The target is a type II toxin-antitoxin mRNA interferase toxin of the RelE/StbE family, from Bacteroidota: MHMYSIEFTRNALKSLKKIDLVYQRLIIEKIEALQINPHESGNVKALKGVSGYYRLRVADYRVIYELNNNMLVILIIDINHRKDVYR

The starting binder is a 123-residue nanobody: QVQLQESGGGLVQPGGSLRLSCAASGFIFSSYAMGWVRQAPGEGREWVSAIRAGTGETYYADSVKGRFTIARDNVKNTLYLLMDSLKSDDTAVYYCARALTFNPDSLDDYFYWGQGTQVTVSS

The two are predicted to dock like this:
Amino acid sequence: MHMYSIEFTRNALKSLKKIDLVYQRLIIEKIEALQINPHESGNVKALKGVSGYYRLRVADYRVIYELNNNMLVILIIDINHRKDVYR
Amino acid sequence: QVQLQESGGGLVQPGGSLRLSCAASGFIFSSYAMGWVRQAPGEGREWVSAIRAGTGETYYADSVKGRFTIARDNVKNTLYLLMDSLKSDDTAVYYCARALTFNPDSLDDYFYWGQGTQVTVSS
């Protein structure tokens, strides 16, 4: 049973739309999996120094998200390619 | 696969009412904001209304405020648009769409679209 809503910042959505459709679908699929298990081990790491922020790895992409357990919201903040390394 | 299927369009007289429905599948409906977009003949698409996930907060374009009501049924995975006091300017194909942003009030905030249902307001 899922309990989280999923929201994107407009910046993250803009980044997603520039990505090839195959990887767009994969990224969305992996984000939706966070609704069941928001701390999925193997591909998720907490960001150092910033409480409530995480990185999800999907192929060569990194998805930065905030997990708001009070509001039950997964907020997608940024999506970057590994080569681009944080803009 | 995300699928959005609109229904309930038709021919109606000015001043009449119509209820559009959108059956959603292939995603967790209750987790996403949803919206309606329309396209009149020969024009670009125009955002109409949105409803948030969670709180269910609703938003309307100025052109439809007070006449249209957006609603969702998270048990039936169905989005609705209740249209009252219809005008000829409301004639358009109406699309159901899944929003990804926090306050979806722009076409750029939507990611997936339905096939559309025709609404024609004619005397």

The site spans a target strand from Ser5 to Phe8, the loop before it, and helical residues including Arg10, Leu13, Lys17, Gln24, Glu32 and Gln35. The binder's CDR1 loop lies by target Tyr4, Ile6, Glu32 and Gln35, while CDR3 covers most of the rest. Numbering is sequential along each chain and follows no antibody scheme. All structures and binding outcomes here are computed, not measured. Each trial mutates the best design so far, called the template.

In trial 1, Ser31Leu seems inconsequential for predicted binding, and the template stays. Ser31, in CDR1, hydrogen-bonds to target Gln35 and to the backbones of target Tyr4 and Ile6. Leucine has no hydroxyl and only grazes this patch. Contacts elsewhere come and go, and gains such as a hydrogen bond from binder Tyr32 to target Gln35 may offset the losses.

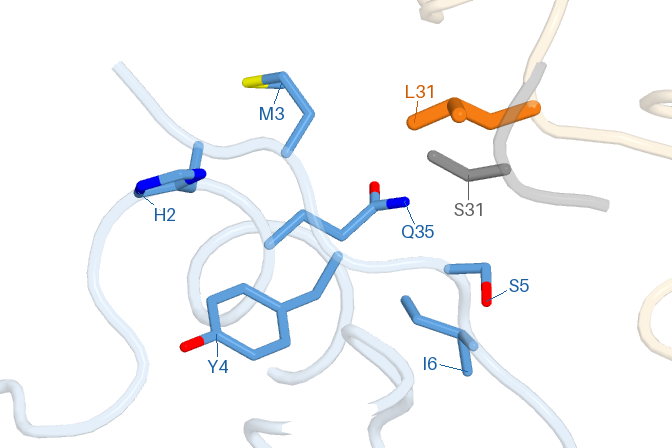
Ser31Leu, with the old side chain in gray, the new one in orange, and target residues including Tyr4, Ile6 and Gln35 in blue. Here and below, any dashes link polar atoms that lie close in one sampled model; the description keeps to bonds found in a majority of the models.

In trial 2, Ser106Gln appears to make no real difference to modelled binding and is not kept. This CDR3 serine has no stable contact with the target, and the longer glutamine just brushes target Arg10.

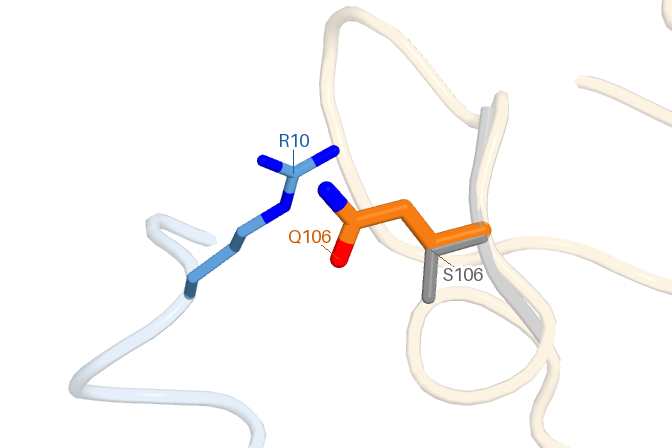
Ser106Gln beside target Arg10.

With Ile28Asn applied in trial 3, binding is predicted to be maintained, and the template is unchanged. The CDR1 isoleucine scarcely reaches target Gln35. Asparagine hydrogen-bonds to it and rests against target His2, but these additions bring no evident benefit.

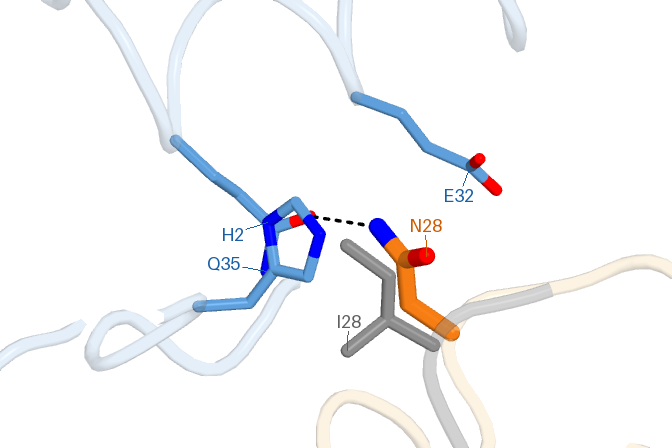
Ile28Asn with target His2, Glu32 and Gln35.

Under Leu100His, in trial 4, predicted affinity moves downward, so leucine stays. Leu100, in CDR3, forms a backbone hydrogen bond with target Phe8 and nestles against target Phe8 and Leu13. The histidine variant has no reliable bound structure to inspect, but a polar ring is plausibly a poor match for this hydrophobic patch.

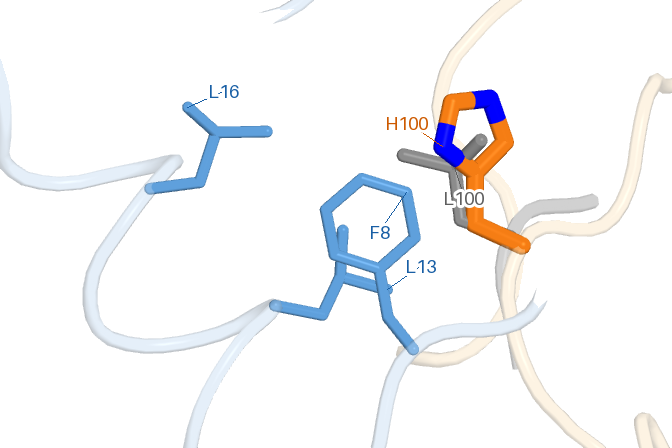
Leu100His with target Phe8, Leu13 and Leu16.

In trial 5, Phe111Met seems neutral for computed binding and is set aside. The CDR3 phenylalanine lies against target Leu16, Lys17 and Gln24. Methionine retains the Leu16 and Gln24 contacts, suggesting that a flexible hydrophobic chain can stand in for the ring.

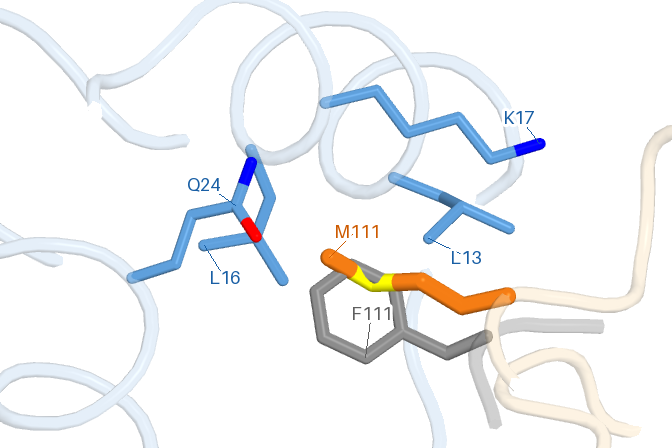
Phe111Met with target Leu13, Leu16, Lys17 and Gln24.

Trial 6 pairs Phe27Tyr with Asp109Ala, which together appear inconsequential for predicted binding, and neither is kept. Binder position 27, in CDR1, loses a faint contact with target Glu32. In CDR3, Asp109 gives up its salt bridge to target Arg10, and alanine merely skims target Leu13. The binder also shifts: its Ser31 loses its hydrogen bonds, while its Tyr32, Leu100 and Phe111 gain contacts. This rearrangement may compensate, though the two mutations' effects cannot be separated.

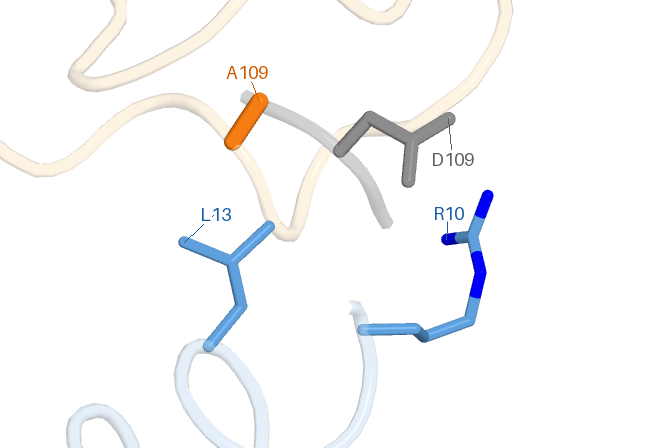
Asp109Ala with target Arg10 and Leu13.

With Tyr110Phe applied in trial 7, binding is predicted to be greatly reduced, and tyrosine stays. Tyr110, in CDR3, hydrogen-bonds to target Lys17 through its backbone, which phenylalanine could also do. Yet the variant cannot be placed on the target with confidence. The contacts do not explain why removing one hydroxyl costs so much.

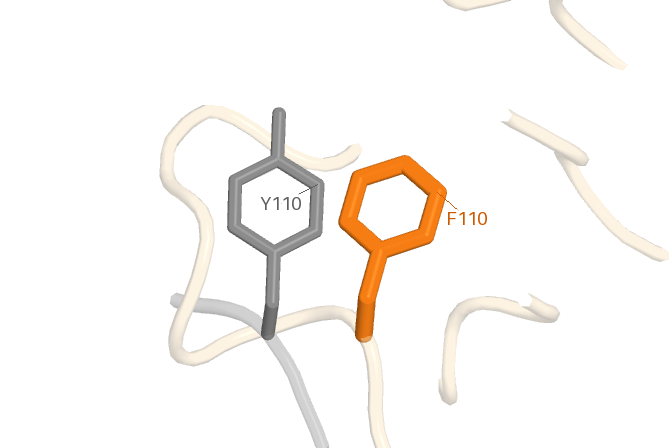
Tyr110Phe, with no target residue near enough to be drawn.

Under Phe102Arg, in trial 8, computed affinity moves upward, and this design becomes the template. Phe102, in CDR3, sits against target Glu7 but offers its negative charge no partner. Arginine preserves the packing and adds a salt bridge, a likely source of the gain. Binder Ile28 also comes into contact with target Glu32.

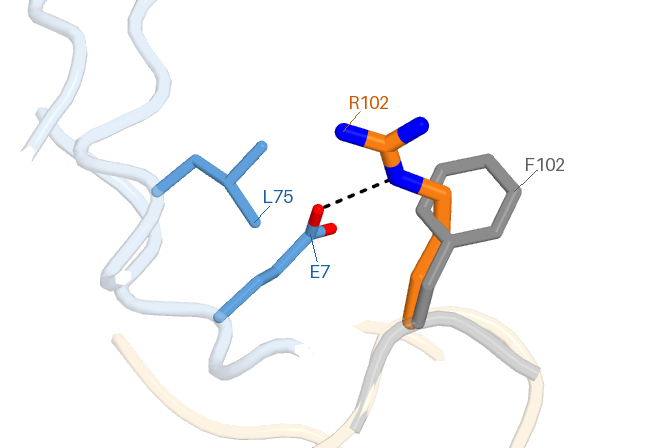
Phe102Arg with target Glu7 and Leu75.

In trial 9, Ser106Gln, now placed in the template carrying Arg102, seems favorable to predicted binding and is carried forward. Where serine only grazes target Arg10, glutamine settles against it. The same mutation was neutral in trial 2, when it hardly reached that arginine. Perhaps Arg102 positions CDR3 so that the extra length becomes useful, a reminder that a mutation's value can depend on its background.

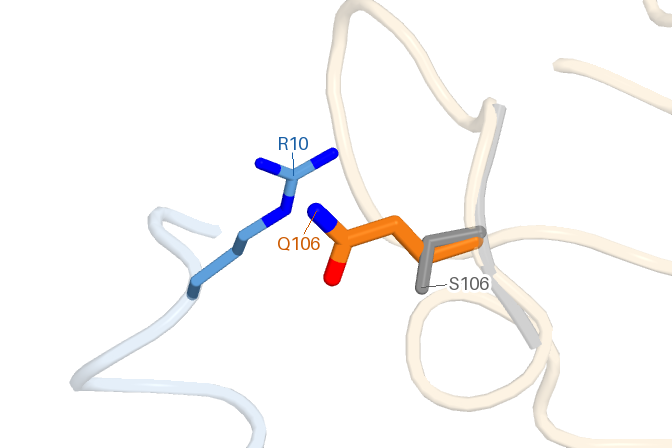
Ser106Gln in the Arg102 template, beside target Arg10.

In trial 10, Tyr32Thr appears detrimental to modelled binding and is dropped. The CDR1 tyrosine lies against target Ile6 and Glu32 and hydrogen-bonds to the latter. The much shorter threonine holds no contact, and neighboring binder Ser31 loses its hydrogen bonds too. The ring may therefore help seat this part of the loop.

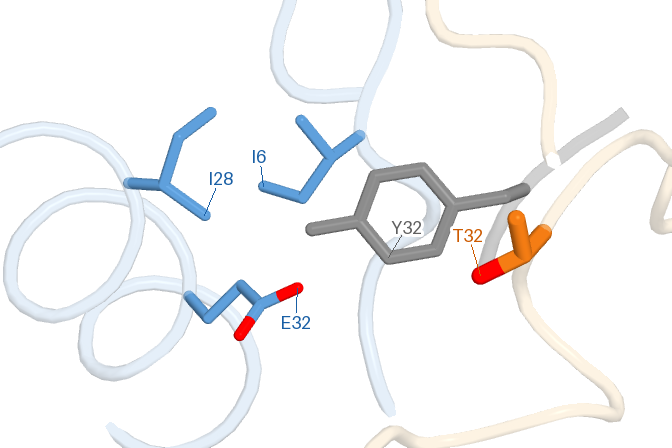
Tyr32Thr with target Ile6, Ile28 and Glu32.

With Ser31Tyr applied in trial 11, binding is expected to weaken, so the template stands. Tyrosine covers target Met3, Tyr4 and Ser5 and hydrogen-bonds to the Met3 backbone, but serine's hydrogen bonds disappear. Binder Tyr32 also lets go of target Glu32, and binder Arg52, in CDR2, loses its salt bridge to target Glu7. Since leucine shed serine's bonds without a clear penalty, the cost here may come from the bulkier ring disturbing its neighbor Tyr32.

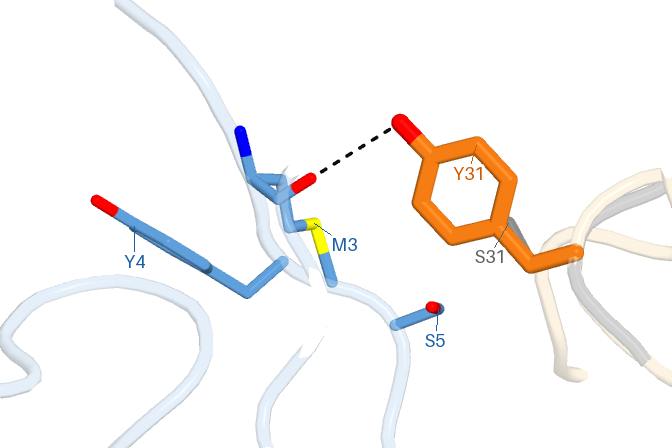
Ser31Tyr with target Met3, Tyr4 and Ser5, the old binder overlaid on the new pose.

Under Tyr32Val, in trial 12, predicted affinity falls, and tyrosine is retained. Valine, like threonine, loses the contacts with target Ile6 and Glu32. Binder Ser31, Arg52 and Phe111 also give up contacts, although binder Tyr112 now meets target Ile28. A polar and a nonpolar replacement both fare worse, which points to insufficient reach as their shared problem.

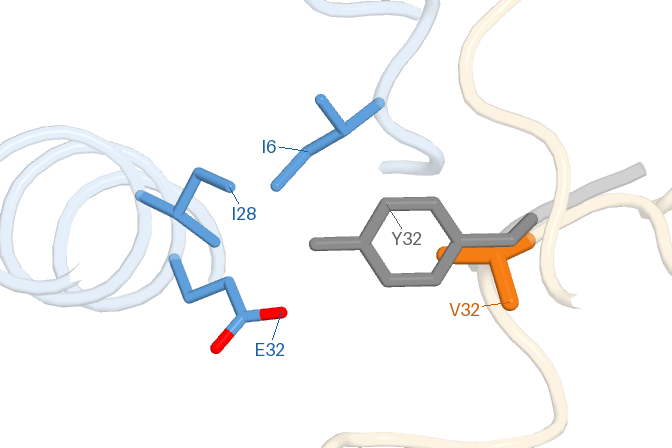
Tyr32Val with target Ile6, Ile28 and Glu32.

In trial 13, Phe111Tyr seems favorable to computed binding and joins the template. Phenylalanine at this stage touches target Leu13, Leu16, Lys17, Gln24 and Ile28. Tyrosine packs more narrowly, against target Lys17 and Ile28, but adds a hydrogen bond to target Gln24. Given that methionine was neutral, the gain plausibly comes from offering that glutamine a polar partner while keeping a hydrophobic body.

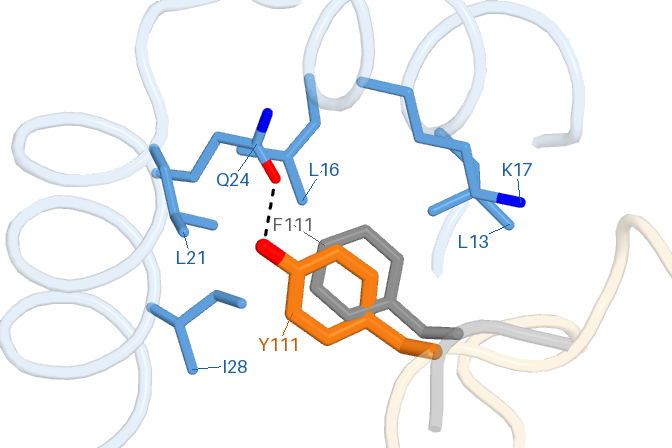
Phe111Tyr among target residues including Leu16, Lys17, Gln24 and Ile28.

Trial 14 pairs Ser31Thr with Pro104Gly, which together appear beneficial to predicted binding, and both are kept. Threonine preserves the hydrogen bonds to target Gln35 and the Ile6 backbone, loses the one to Tyr4, and packs against target Met3, Tyr4 and Ser5. Binder Ile28 gains contact with target Gln35. Position 104, in CDR3, has no stable target contact before or after, though glycine should make the loop more flexible. Nearby, binder Thr101 and Asn103 release target Arg10, and binder Arg102 loses its salt bridge to target Glu7. The added CDR1 packing may outweigh these losses, but neither mutation can be credited alone.

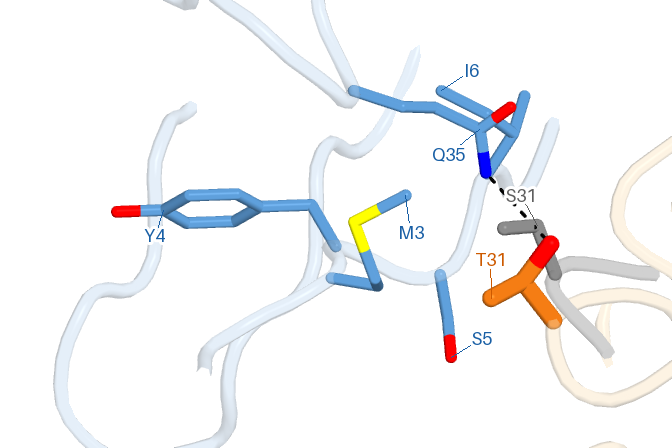
Ser31Thr with target Met3, Tyr4, Ser5, Ile6 and Gln35.

With Asn103Asp applied in trial 15, modelled binding is maintained, and the template stays. This CDR3 asparagine no longer holds a target contact, and aspartate makes none either, so the added charge apparently finds no partner.

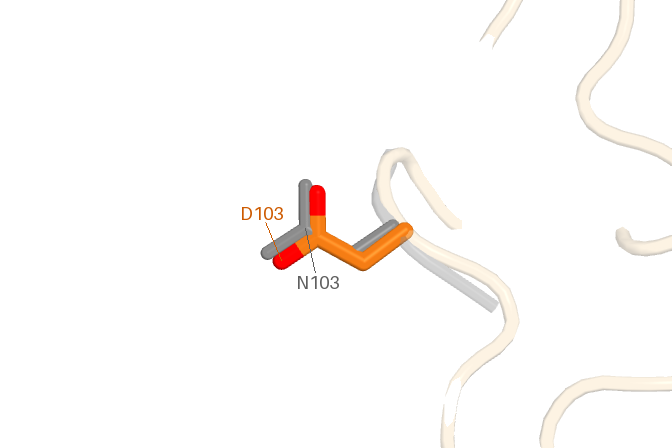
Asn103Asp, with no target residue close enough to show.

Under Asp109Asn, in trial 16, predicted affinity drops sharply, and aspartate stays. The neutral amide trades the salt bridge to target Arg10 for a hydrogen bond to target Lys17. Over in CDR1, Thr31 and Tyr32 lose their hold on target Ile6, while binder Tyr32 and Leu100 gain other contacts. Lost charge is unlikely to be the whole explanation, because alanine was tolerated here in trial 6, alongside Phe27Tyr. The later template may rely more on the salt bridge, or asparagine's new bond may draw the binder into a poorer fit.

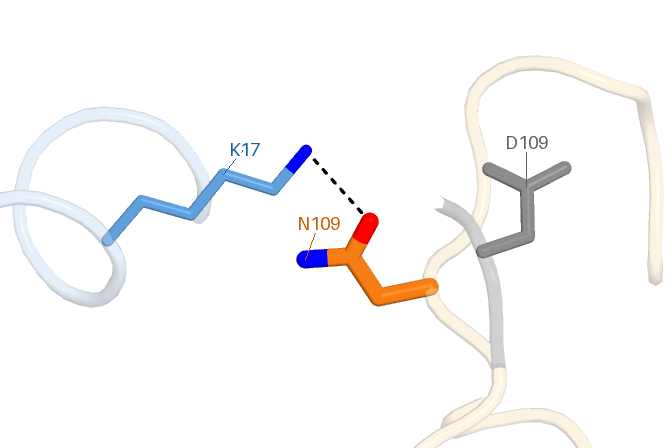
Asp109Asn with target Lys17, the old binder overlaid on the new pose.

The best design overall is the one from trial 14, carrying Ser31Thr, Phe102Arg, Pro104Gly, Ser106Gln and Phe111Tyr. It is predicted to bind far better than the starting nanobody, and its interface is modelled with confidence.

Its sequence is: QVQLQESGGGLVQPGGSLRLSCAASGFIFSTYAMGWVRQAPGEGREWVSAIRAGTGETYYADSVKGRFTIARDNVKNTLYLLMDSLKSDDTAVYYCARALTRNGDQLDDYYYWGQGTQVTVSS

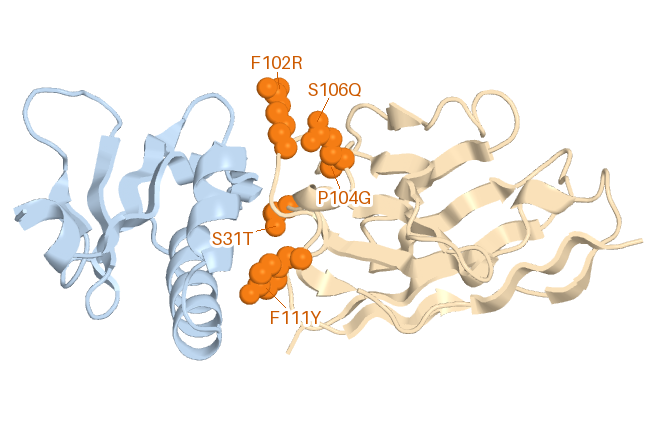
The final complex, with the target in pale blue, the binder in pale orange, and side chains that differ from the start as orange spheres.

For this target, the predictions favor a binder that holds the strand by backbone hydrogen bonds, from binder position 31 to target Ile6 and from binder position 100 to target Phe8. In CDR1, they favor a small hydroxyl-bearing residue at 31 and a tyrosine at 32, long enough to reach target Ile6 and Glu32. Binder Arg98, never varied, pairs with that same glutamate.

In CDR3, they favor leucine at 100 against target Phe8 and Leu13, arginine at 102 beside target Glu7, and tyrosine at 111 to hydrogen-bond with target Gln24. Target Arg10 is met by the binder's glutamine at 106 and aspartates at 105 and 109, while the backbone of binder Asp108 holds target Lys17. The changes to avoid in the binder, on these predictions, are tyrosine at 31, short side chains at 32, histidine at 100 and, above all, asparagine at 109 or loss of the tyrosine hydroxyl at 110.